Side-chain changes in a minibinder against a Sinorhizobium cobS-region protein

The target, an uncharacterized protein from the cobS 5' region of Sinorhizobium sp., poses a problem of mixed chemistry. Its site combines a helix rich in basic and polar side chains with strands that carry several aliphatic ones. A binder must cover the nonpolar surface without depriving nearby charged groups of partners or water.

Target sequence: MSLTETIEKKLIEAFHPERLEVINESHQHTGHQPGFDGTGESHMRVRIVSSAFAGMSRVARHRAINDLLKPELDAGLHALAVEPAAPGEPTRW

Starting binder, 87 residues: LSEEEVKKIIREKIDLVISLVAEVSPFLAEQLKDIKEDIEEAEPSEEEAREALEFIMELGIDGLKRIGFPKGRKVLKILERMLKELN

Modelled complex:
Amino acid sequence: MSLTETIEKKLIEAFHPERLEVINESHQHTGHQPGFDGTGESHMRVRIVSSAFAGMSRVARHRAINDLLKPELDAGLHALAVEPAAPGEPTRW
Amino acid sequence: LSEEEVKKIIREKIDLVISLVAEVSPFLAEQLKDIKEDIEEAEPSEEEAREALEFIMELGIDGLKRIGFPKGRKVLKILERMLKELN
């Protein structure tokens, strides 16, 4: 199972989102880090809308997602950009 | 100090953390900045601002450790001291 699919599965199980996009942005960052060639699944963007975030501060949402995905970050996911919203909140996407 | 003045000081510390990280990894710094901006959009309380500072420092430290390059060692020591003083 790919890293993208692993992240999607974990987010669905943890937050049951009404909207979820896990976007591989690895190719957009070629040349920013030593030894990086823009291939693979090293840079991910997560756009997520979940009622689980209602009543949570923005910092708590970011911490919860980063804690959930810490094994992936430790195993080689270099960057994780998260855009967490509750239903009805404005999004930039 | 008023709540607004305290939140301004916290924001300045977050900006300092991001600028220090940017000397080593502009990409990691950009990710921290995105988190900061998302949190600030929600008009955080003083306590939420303190939590954001702590979280952003923790992410910066962890990210610099994963990079593992000698050029980040000095910045890593600075951030670890800042986090220790916060706790």

All structures and binding effects here are computed, and are presumably fair estimates rather than measurements.

At the start, binder helix 2 places I35, D38, I39 and A42 against target R58, V59 and H62, while F27 and Q31 reach target A79. Helix 3 sets F55, E58 and L59 along target V59, H62, R63 and N66. Each mutant is built on and compared with the baseline, the best design up to that point. Target residues are labelled as such, and all others belong to the binder.

(1) When introduced together, I35->L, I39->V, E54->R and F69->T are predicted to have little effect on binding. L35 still rests on target H62 and V39 on target R58 and V59, suggesting that similar aliphatic groups can fill these places. R54, like the glutamate, only grazes target R63, and T69 gives up a loop contact with target P34. The starting design remains the baseline.

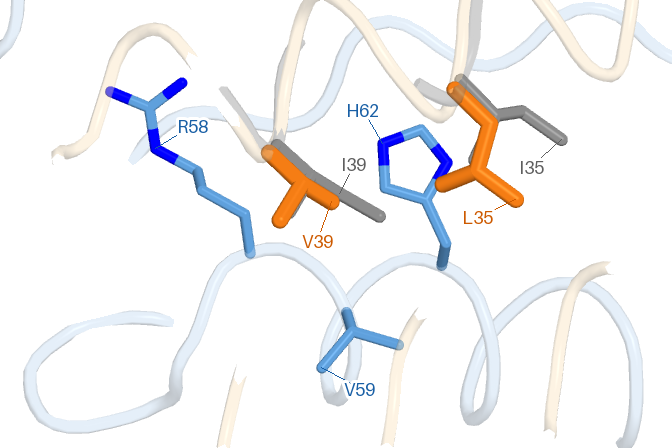
I39->V and I35->L beside target R58, V59 and H62, with old side chains in gray, new ones in orange and target residues in blue. In every panel, a dashed line is a polar contact in that particular model; the description keeps to bonds found in a majority of the models.

(2) With E30->H, D34->V, I39->V and M57->L, the modelled grip on the target is slightly tighter than before. Two helix 2 acids that lacked stable contacts give way to H30, which brushes target R45, and V34, which brushes target A81 and V82. Valine plausibly suits that nonpolar strand better than aspartate, although no change is isolated. V39 keeps the isoleucine's partners, and L57 stays out of the interface. All four changes enter the baseline.

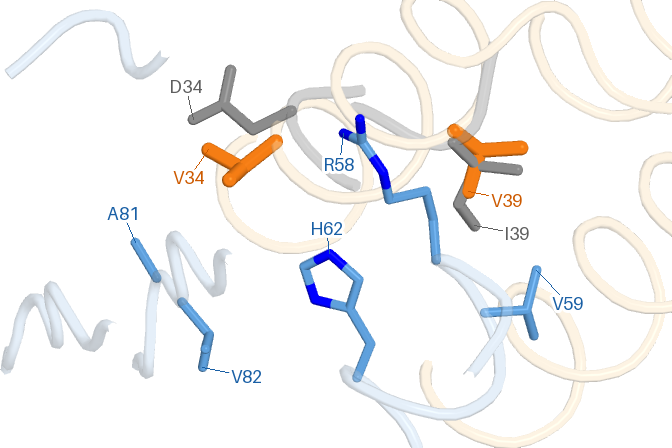
I39->V and D34->V beside target R58, V59, H62, A81 and V82.

(3) If the binder undergoes F27->P, its complex is expected to form slightly more readily. The phenylalanine lies against target H43, whereas proline meets both target H29 and H43, and nearby binder H30 gains a hydrogen bond to target R45. Proline is generally tolerated near the start of a helix, and its compact ring may let this end of helix 2 settle better. P27 is carried forward.

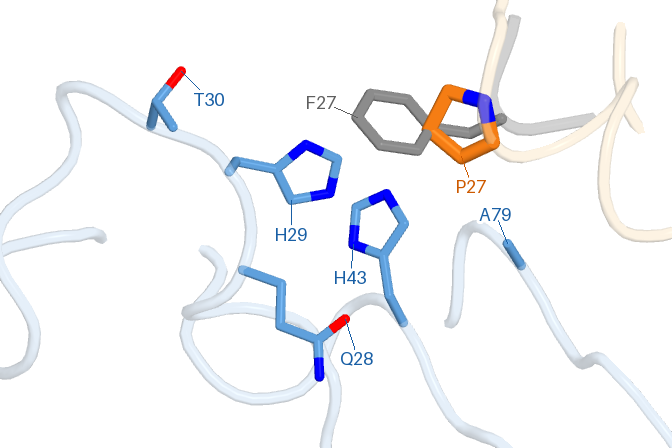
F27->P beside target H29, H43 and A79.

(4) Introducing V34->Y is predicted to impair binding. The ring lies against target V82 and E83, where valine only skimmed the strand. However, H30 loses its hydrogen bond to target R45, and D38 loses its packing and backbone hydrogen bond with target R58. The added bulk seems to gain local contact at its neighbours' expense, and V34 is retained.

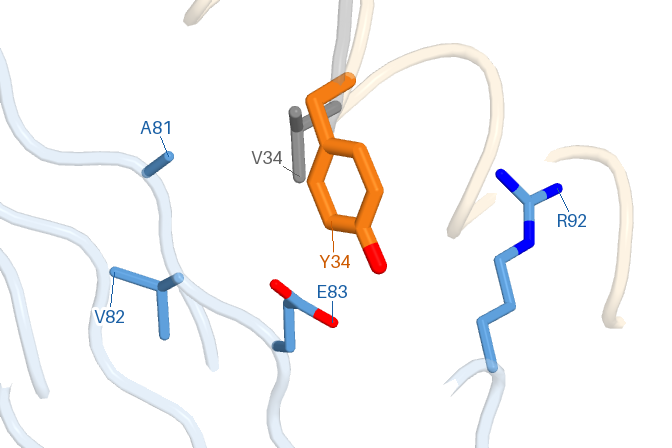
V34->Y beside target A81, V82, E83 and R92.

(5) The computed grip of the I35->N, D38->Y and F55->N mutant is far looser than the baseline's. In the baseline, I35 and F55 both cover target H62, while D38 hydrogen-bonds to it and forms a salt bridge with target R58. The mutant cannot be placed reliably, so its contacts are unknown. Removing two hydrophobic groups and the carboxylate together probably dismantles the centre of the interface. None of these changes is kept.

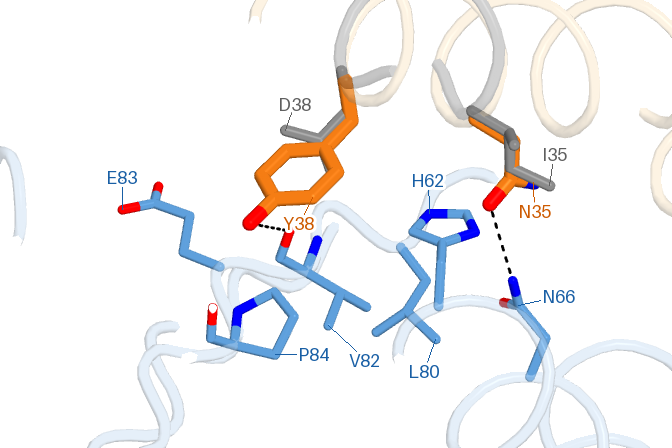
D38->Y and I35->N near target H62, N66, L80 and V82, with the old binder overlaid on the new pose.

(6) After P27->L, D38->Q, V39->I and A42->Y, the complex is predicted to form less readily. Neutral Q38 rests on target H62 and A81, without the aspartate's salt bridge and hydrogen bonds. The binder shifts: L27 meets target H78 instead of H29 and H43, I39 trades target R58 for H62, and Y42 spans target R58 and R92. The lost charge pair is a plausible cause, but it is not tested alone. The baseline stands.

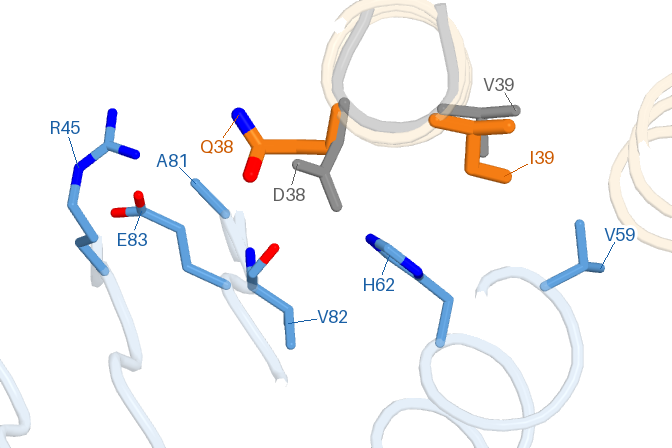
D38->Q and V39->I near target V59, H62 and A81, with the old binder overlaid on the new pose.

(7) In this binder, P27->F, Q31->I, E48->S and L59->Y together impair predicted binding. I31 lies on target A79 and L80 but cannot make the glutamine's hydrogen bonds to target N66 and the L80 backbone, although Y59 now bonds to that backbone. F27 contacts target H43 and A79, and S48 remains peripheral. The hydrogen bond from H30 to target R45 and the backbone bond between D38 and target R58 disappear, perhaps because the larger rings alter how helix 2 sits. The mutant is set aside.

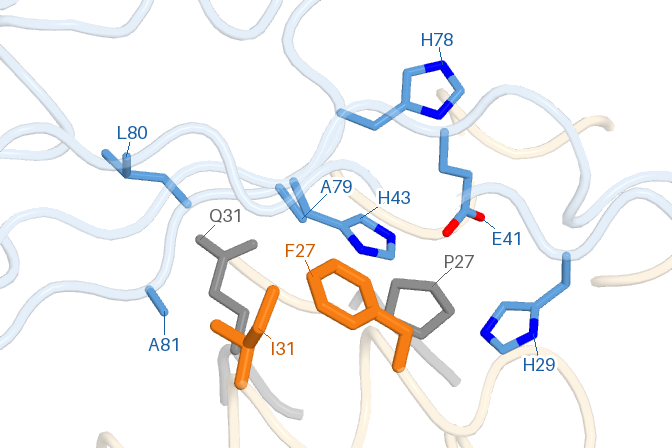
Q31->I and P27->F beside target H29, H43, A79 and L80.

(8) The P27->H, Q31->M, A52->W and F55->Q mutant has a far looser modelled grip. In a shifted pose, Q55 meets target S57 and V59, leaving the phenylalanine's place on target H62, R63 and N66. W52 reaches target R58, H27 moves to target L73, and M31 rests on target N66. A polar residue at 55 and a bulky one replacing A52 may both spoil the fit of helix 3. The baseline is unchanged.

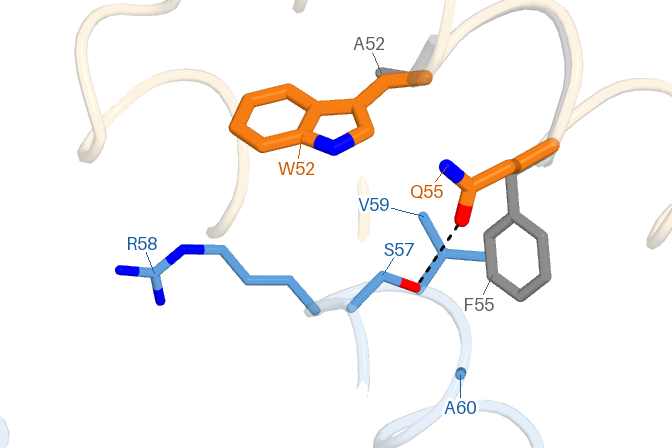
F55->Q and A52->W near target S57, R58, V59 and A60, with the old binder overlaid on the new pose.

(9) If the binder undergoes P27->Y, I35->L, E37->Q and E48->Y, the complex is expected to form less readily. Y27 keeps target H43 but loses target H29, and L35 stays on target H62. Q37 gains a hydrogen bond to target R92, and Y48 settles against target S57. These peripheral gains apparently fail to offset central losses, as V39 leaves target R58 and V59, and D38 loses its backbone hydrogen bond with target R58. Nothing is carried forward.

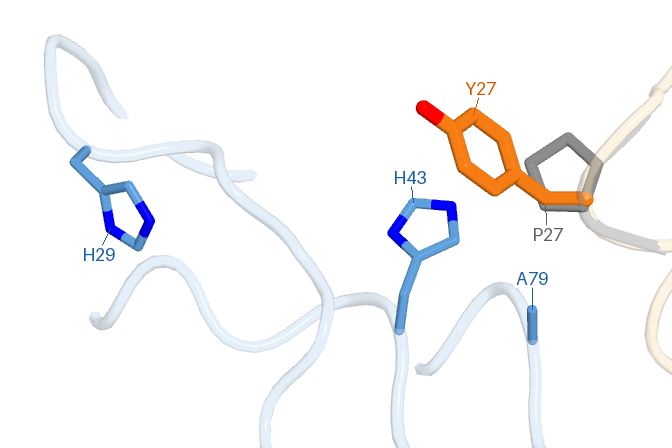
P27->Y beside target H29, H43 and A79.

(10) On its own, Q31->E slightly impairs predicted binding. Glutamate preserves the packing and backbone hydrogen bond at target L80 but loses the hydrogen bond to target N66. As the two side chains are nearly the same shape, the likely cost is a partly buried charge without a positive partner. The baseline keeps Q31.

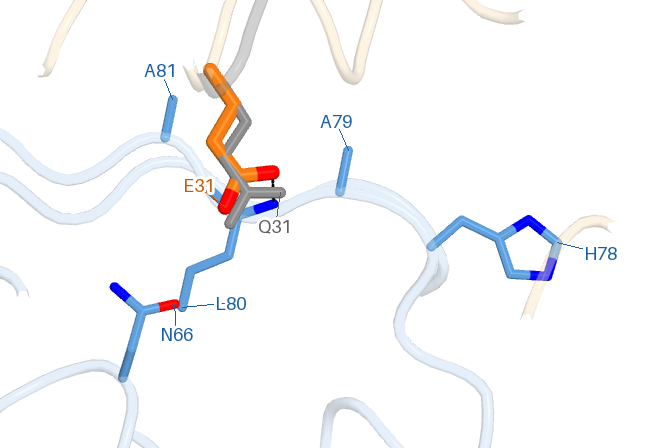
Q31->E beside target N66, A79 and L80.

(11) With S45->D, F55->L and L59->I, the computed grip is slightly tighter than before. L55 covers target V59, H62 and R63, whereas phenylalanine covered target H62, R63 and N66, so an aromatic ring appears unnecessary here. I59 maintains the contact with target N66, and loop residue 45 has no lasting target contact in either form. The gain cannot be assigned to one change, and all three join the baseline.

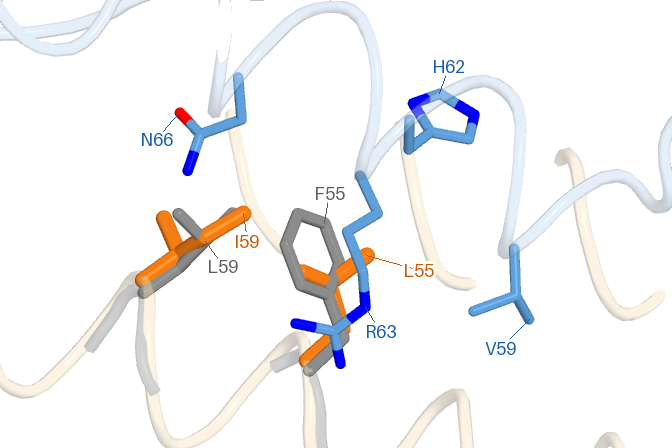
F55->L and L59->I beside target V59, H62, R63 and N66.

(12) Following E54->R, the complex is predicted to form about as readily. Either side chain only grazes target R63, which may explain why reversing this helix 3 charge matters so little. Elsewhere, P27 loses contact with target H43 at no evident cost. E54 stays.

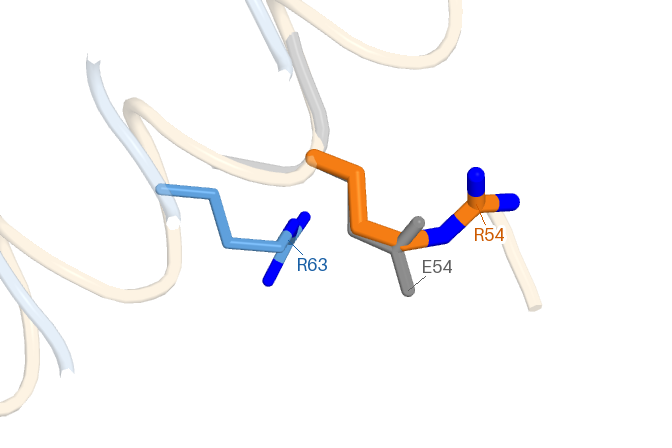
E54->R beside target R63.

(13) When introduced into this binder, P27->H has no appreciable effect on predicted binding. Histidine keeps the contact with target H43 and adds target F36, which binder P26 also reaches, while E41 pairs with target R92. These extra contacts bring no clear benefit, and proline remains in the baseline.

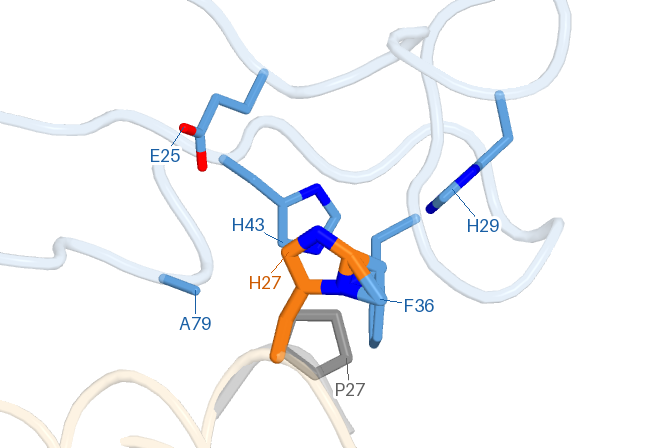
P27->H beside target H29, F36 and H43.

(14) The Q31->A mutant's modelled grip is slightly tighter than before. In the current baseline, glutamine lies on target A79 and L80 and hydrogen-bonds to the latter's backbone, whereas alanine merely brushes target L80 and A81. The contacts do not explain the gain. Possibly the hydrogen bond does not repay the cost of immobilizing and desolvating glutamine, and alanine also favors helix formation. A31 is carried forward.

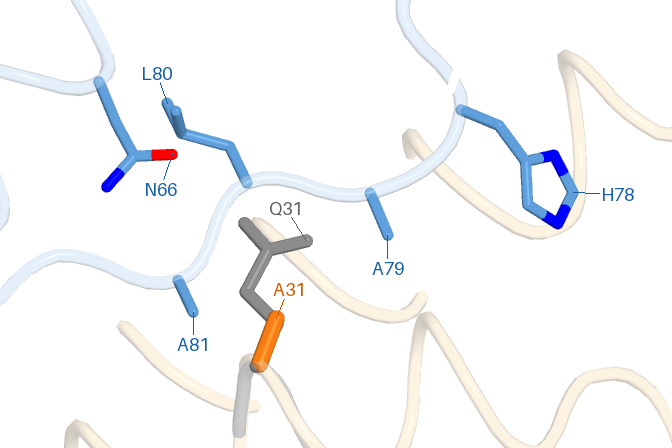
Q31->A beside target N66, A79, L80 and A81.

(15) If the binder undergoes V39->H, its complex is expected to form about as readily. Valine touches target R58 and V59, and histidine only the latter. D38 loses its backbone hydrogen bond with target R58, while E37 gains a salt bridge to target R92 and E48 meets target S57. These effects may cancel, and that backbone bond appears dispensable here. V39 is retained.

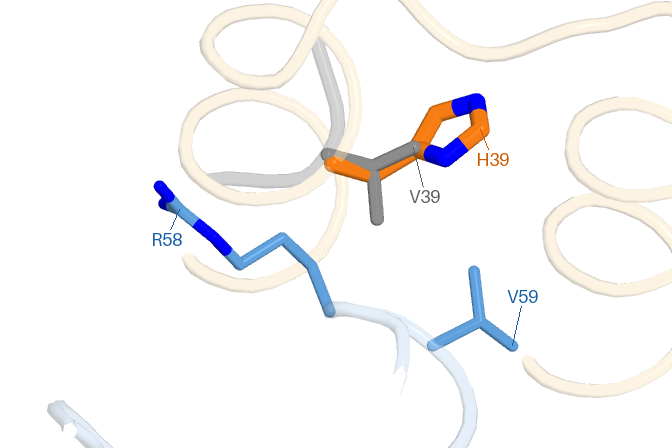
V39->H beside target R58 and V59.

(16) Together, D38->I, E51->I and R66->K are predicted to impair binding severely. I38 fits against target R58, H62 and E83 but can form neither the aspartate's salt bridge nor its hydrogen bonds, and E41 also loses its pairing with target R58. I51 still touches target V59, and K66 still pairs with target D74. Leaving target R58 without acidic partners is therefore the likeliest cause, though D38->I is not isolated. The baseline stands.

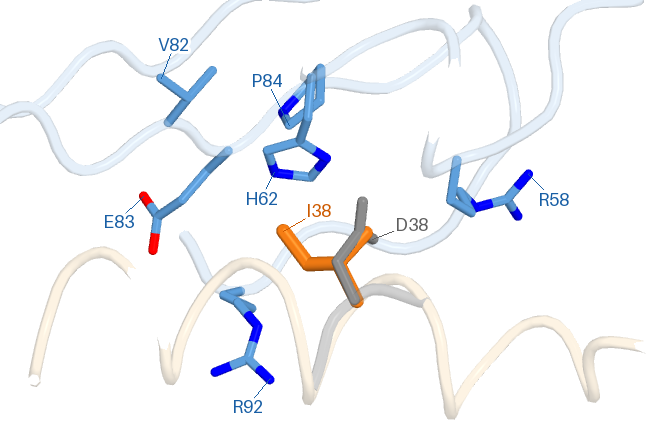
D38->I beside target R58, H62 and E83.

(17) The computed grip of the P27->F, L55->W and D62->W mutant is far looser than before. Each ring reaches more of the surface: F27 adds target H29 and T30, W55 adds target N66, and W62 lies on target L73 and H78, where aspartate only skimmed target K70. Meanwhile V39 loses target R58 and V59, and E41 loses its salt bridge to target R58. The combined bulk may prop helix 2 away from the target helix. No change is kept.

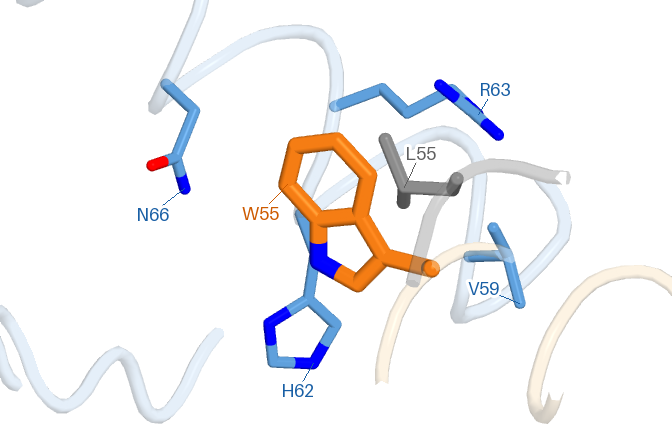
L55->W beside target V59, H62, R63 and N66.

(18) With E54->K, L55->F and D62->E, the complex is predicted to form about as readily. F55 adds target N66 to the leucine's contacts, the longer E62 reaches target K70 in a salt bridge, and K54 has no stable partner on the target. V39 loses its packing on target R58 and V59, possibly offsetting the gains. The baseline is unchanged.

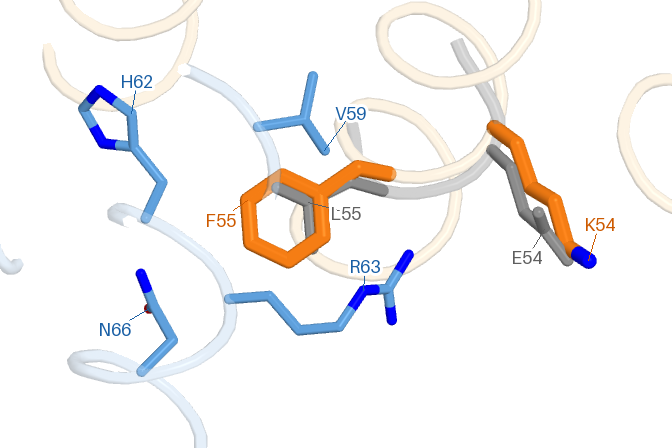
L55->F and E54->K beside target V59, H62, R63 and N66.

(19) Introducing E51->D has essentially no effect on predicted binding. Both acids rest against target V59 without forming a salt bridge, so the extra reach of glutamate seems unimportant at this helix 3 position. E51 stays in the baseline.

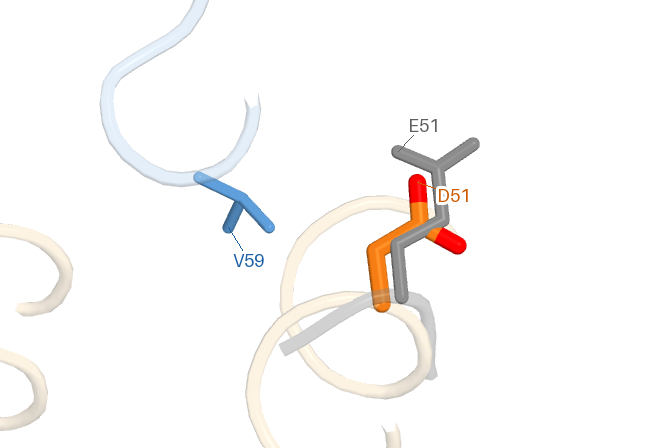
E51->D beside target V59.

The best design overall is mutant 14, which carries F27->P, E30->H, Q31->A, D34->V, I39->V, S45->D, F55->L, M57->L and L59->I. Although each accepted step is slight, it is predicted to bind far better than the start, and its interface is modelled with confidence.

Final sequence: LSEEEVKKIIREKIDLVISLVAEVSPPLAHALKVIKEDVEEAEPDEEEAREALELILEIGIDGLKRIGFPKGRKVLKILERMLKELN

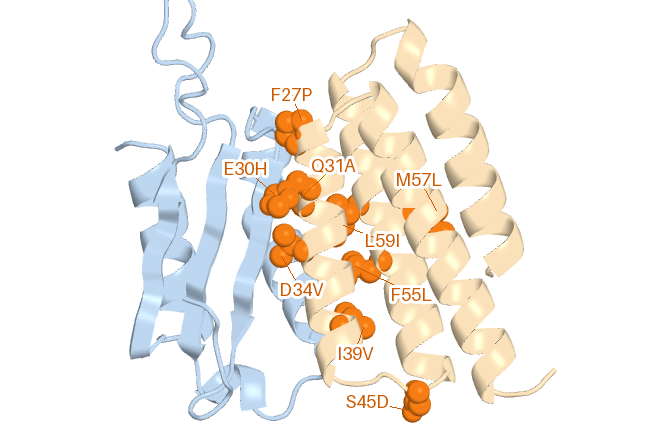
The final complex, with the target in pale blue, the binder in pale orange and side chains that differ from the start as orange spheres.

The predictions favor a binder that meets the target helix with moderately sized hydrophobic groups flanked by acids. D38 pairs with target R58 and hydrogen-bonds to target H62, and every mutant replacing it fares worse, though always alongside other changes. I35, V39, A42, L55 and I59 supply the packing along target R58, V59, H62, R63 and N66. Position 55 accepts leucine or phenylalanine, whereas asparagine, glutamine and tryptophan appear only in combinations that fare far worse. Around this core, E41 pairs with target R58, E58 with target R63, and R66 with target D74.

Toward the target strands, the predictions favor compact side chains: proline or histidine at 27, alanine at 31 and valine rather than tyrosine at 34, with H30 hydrogen-bonded to target R45. Position 54 tolerates either charge, and position 51 either acid. The predictions argue against removing the carboxylate at 38, placing one at 31, or adding large rings whose new contacts come with a poorer fit around target R58 and V59.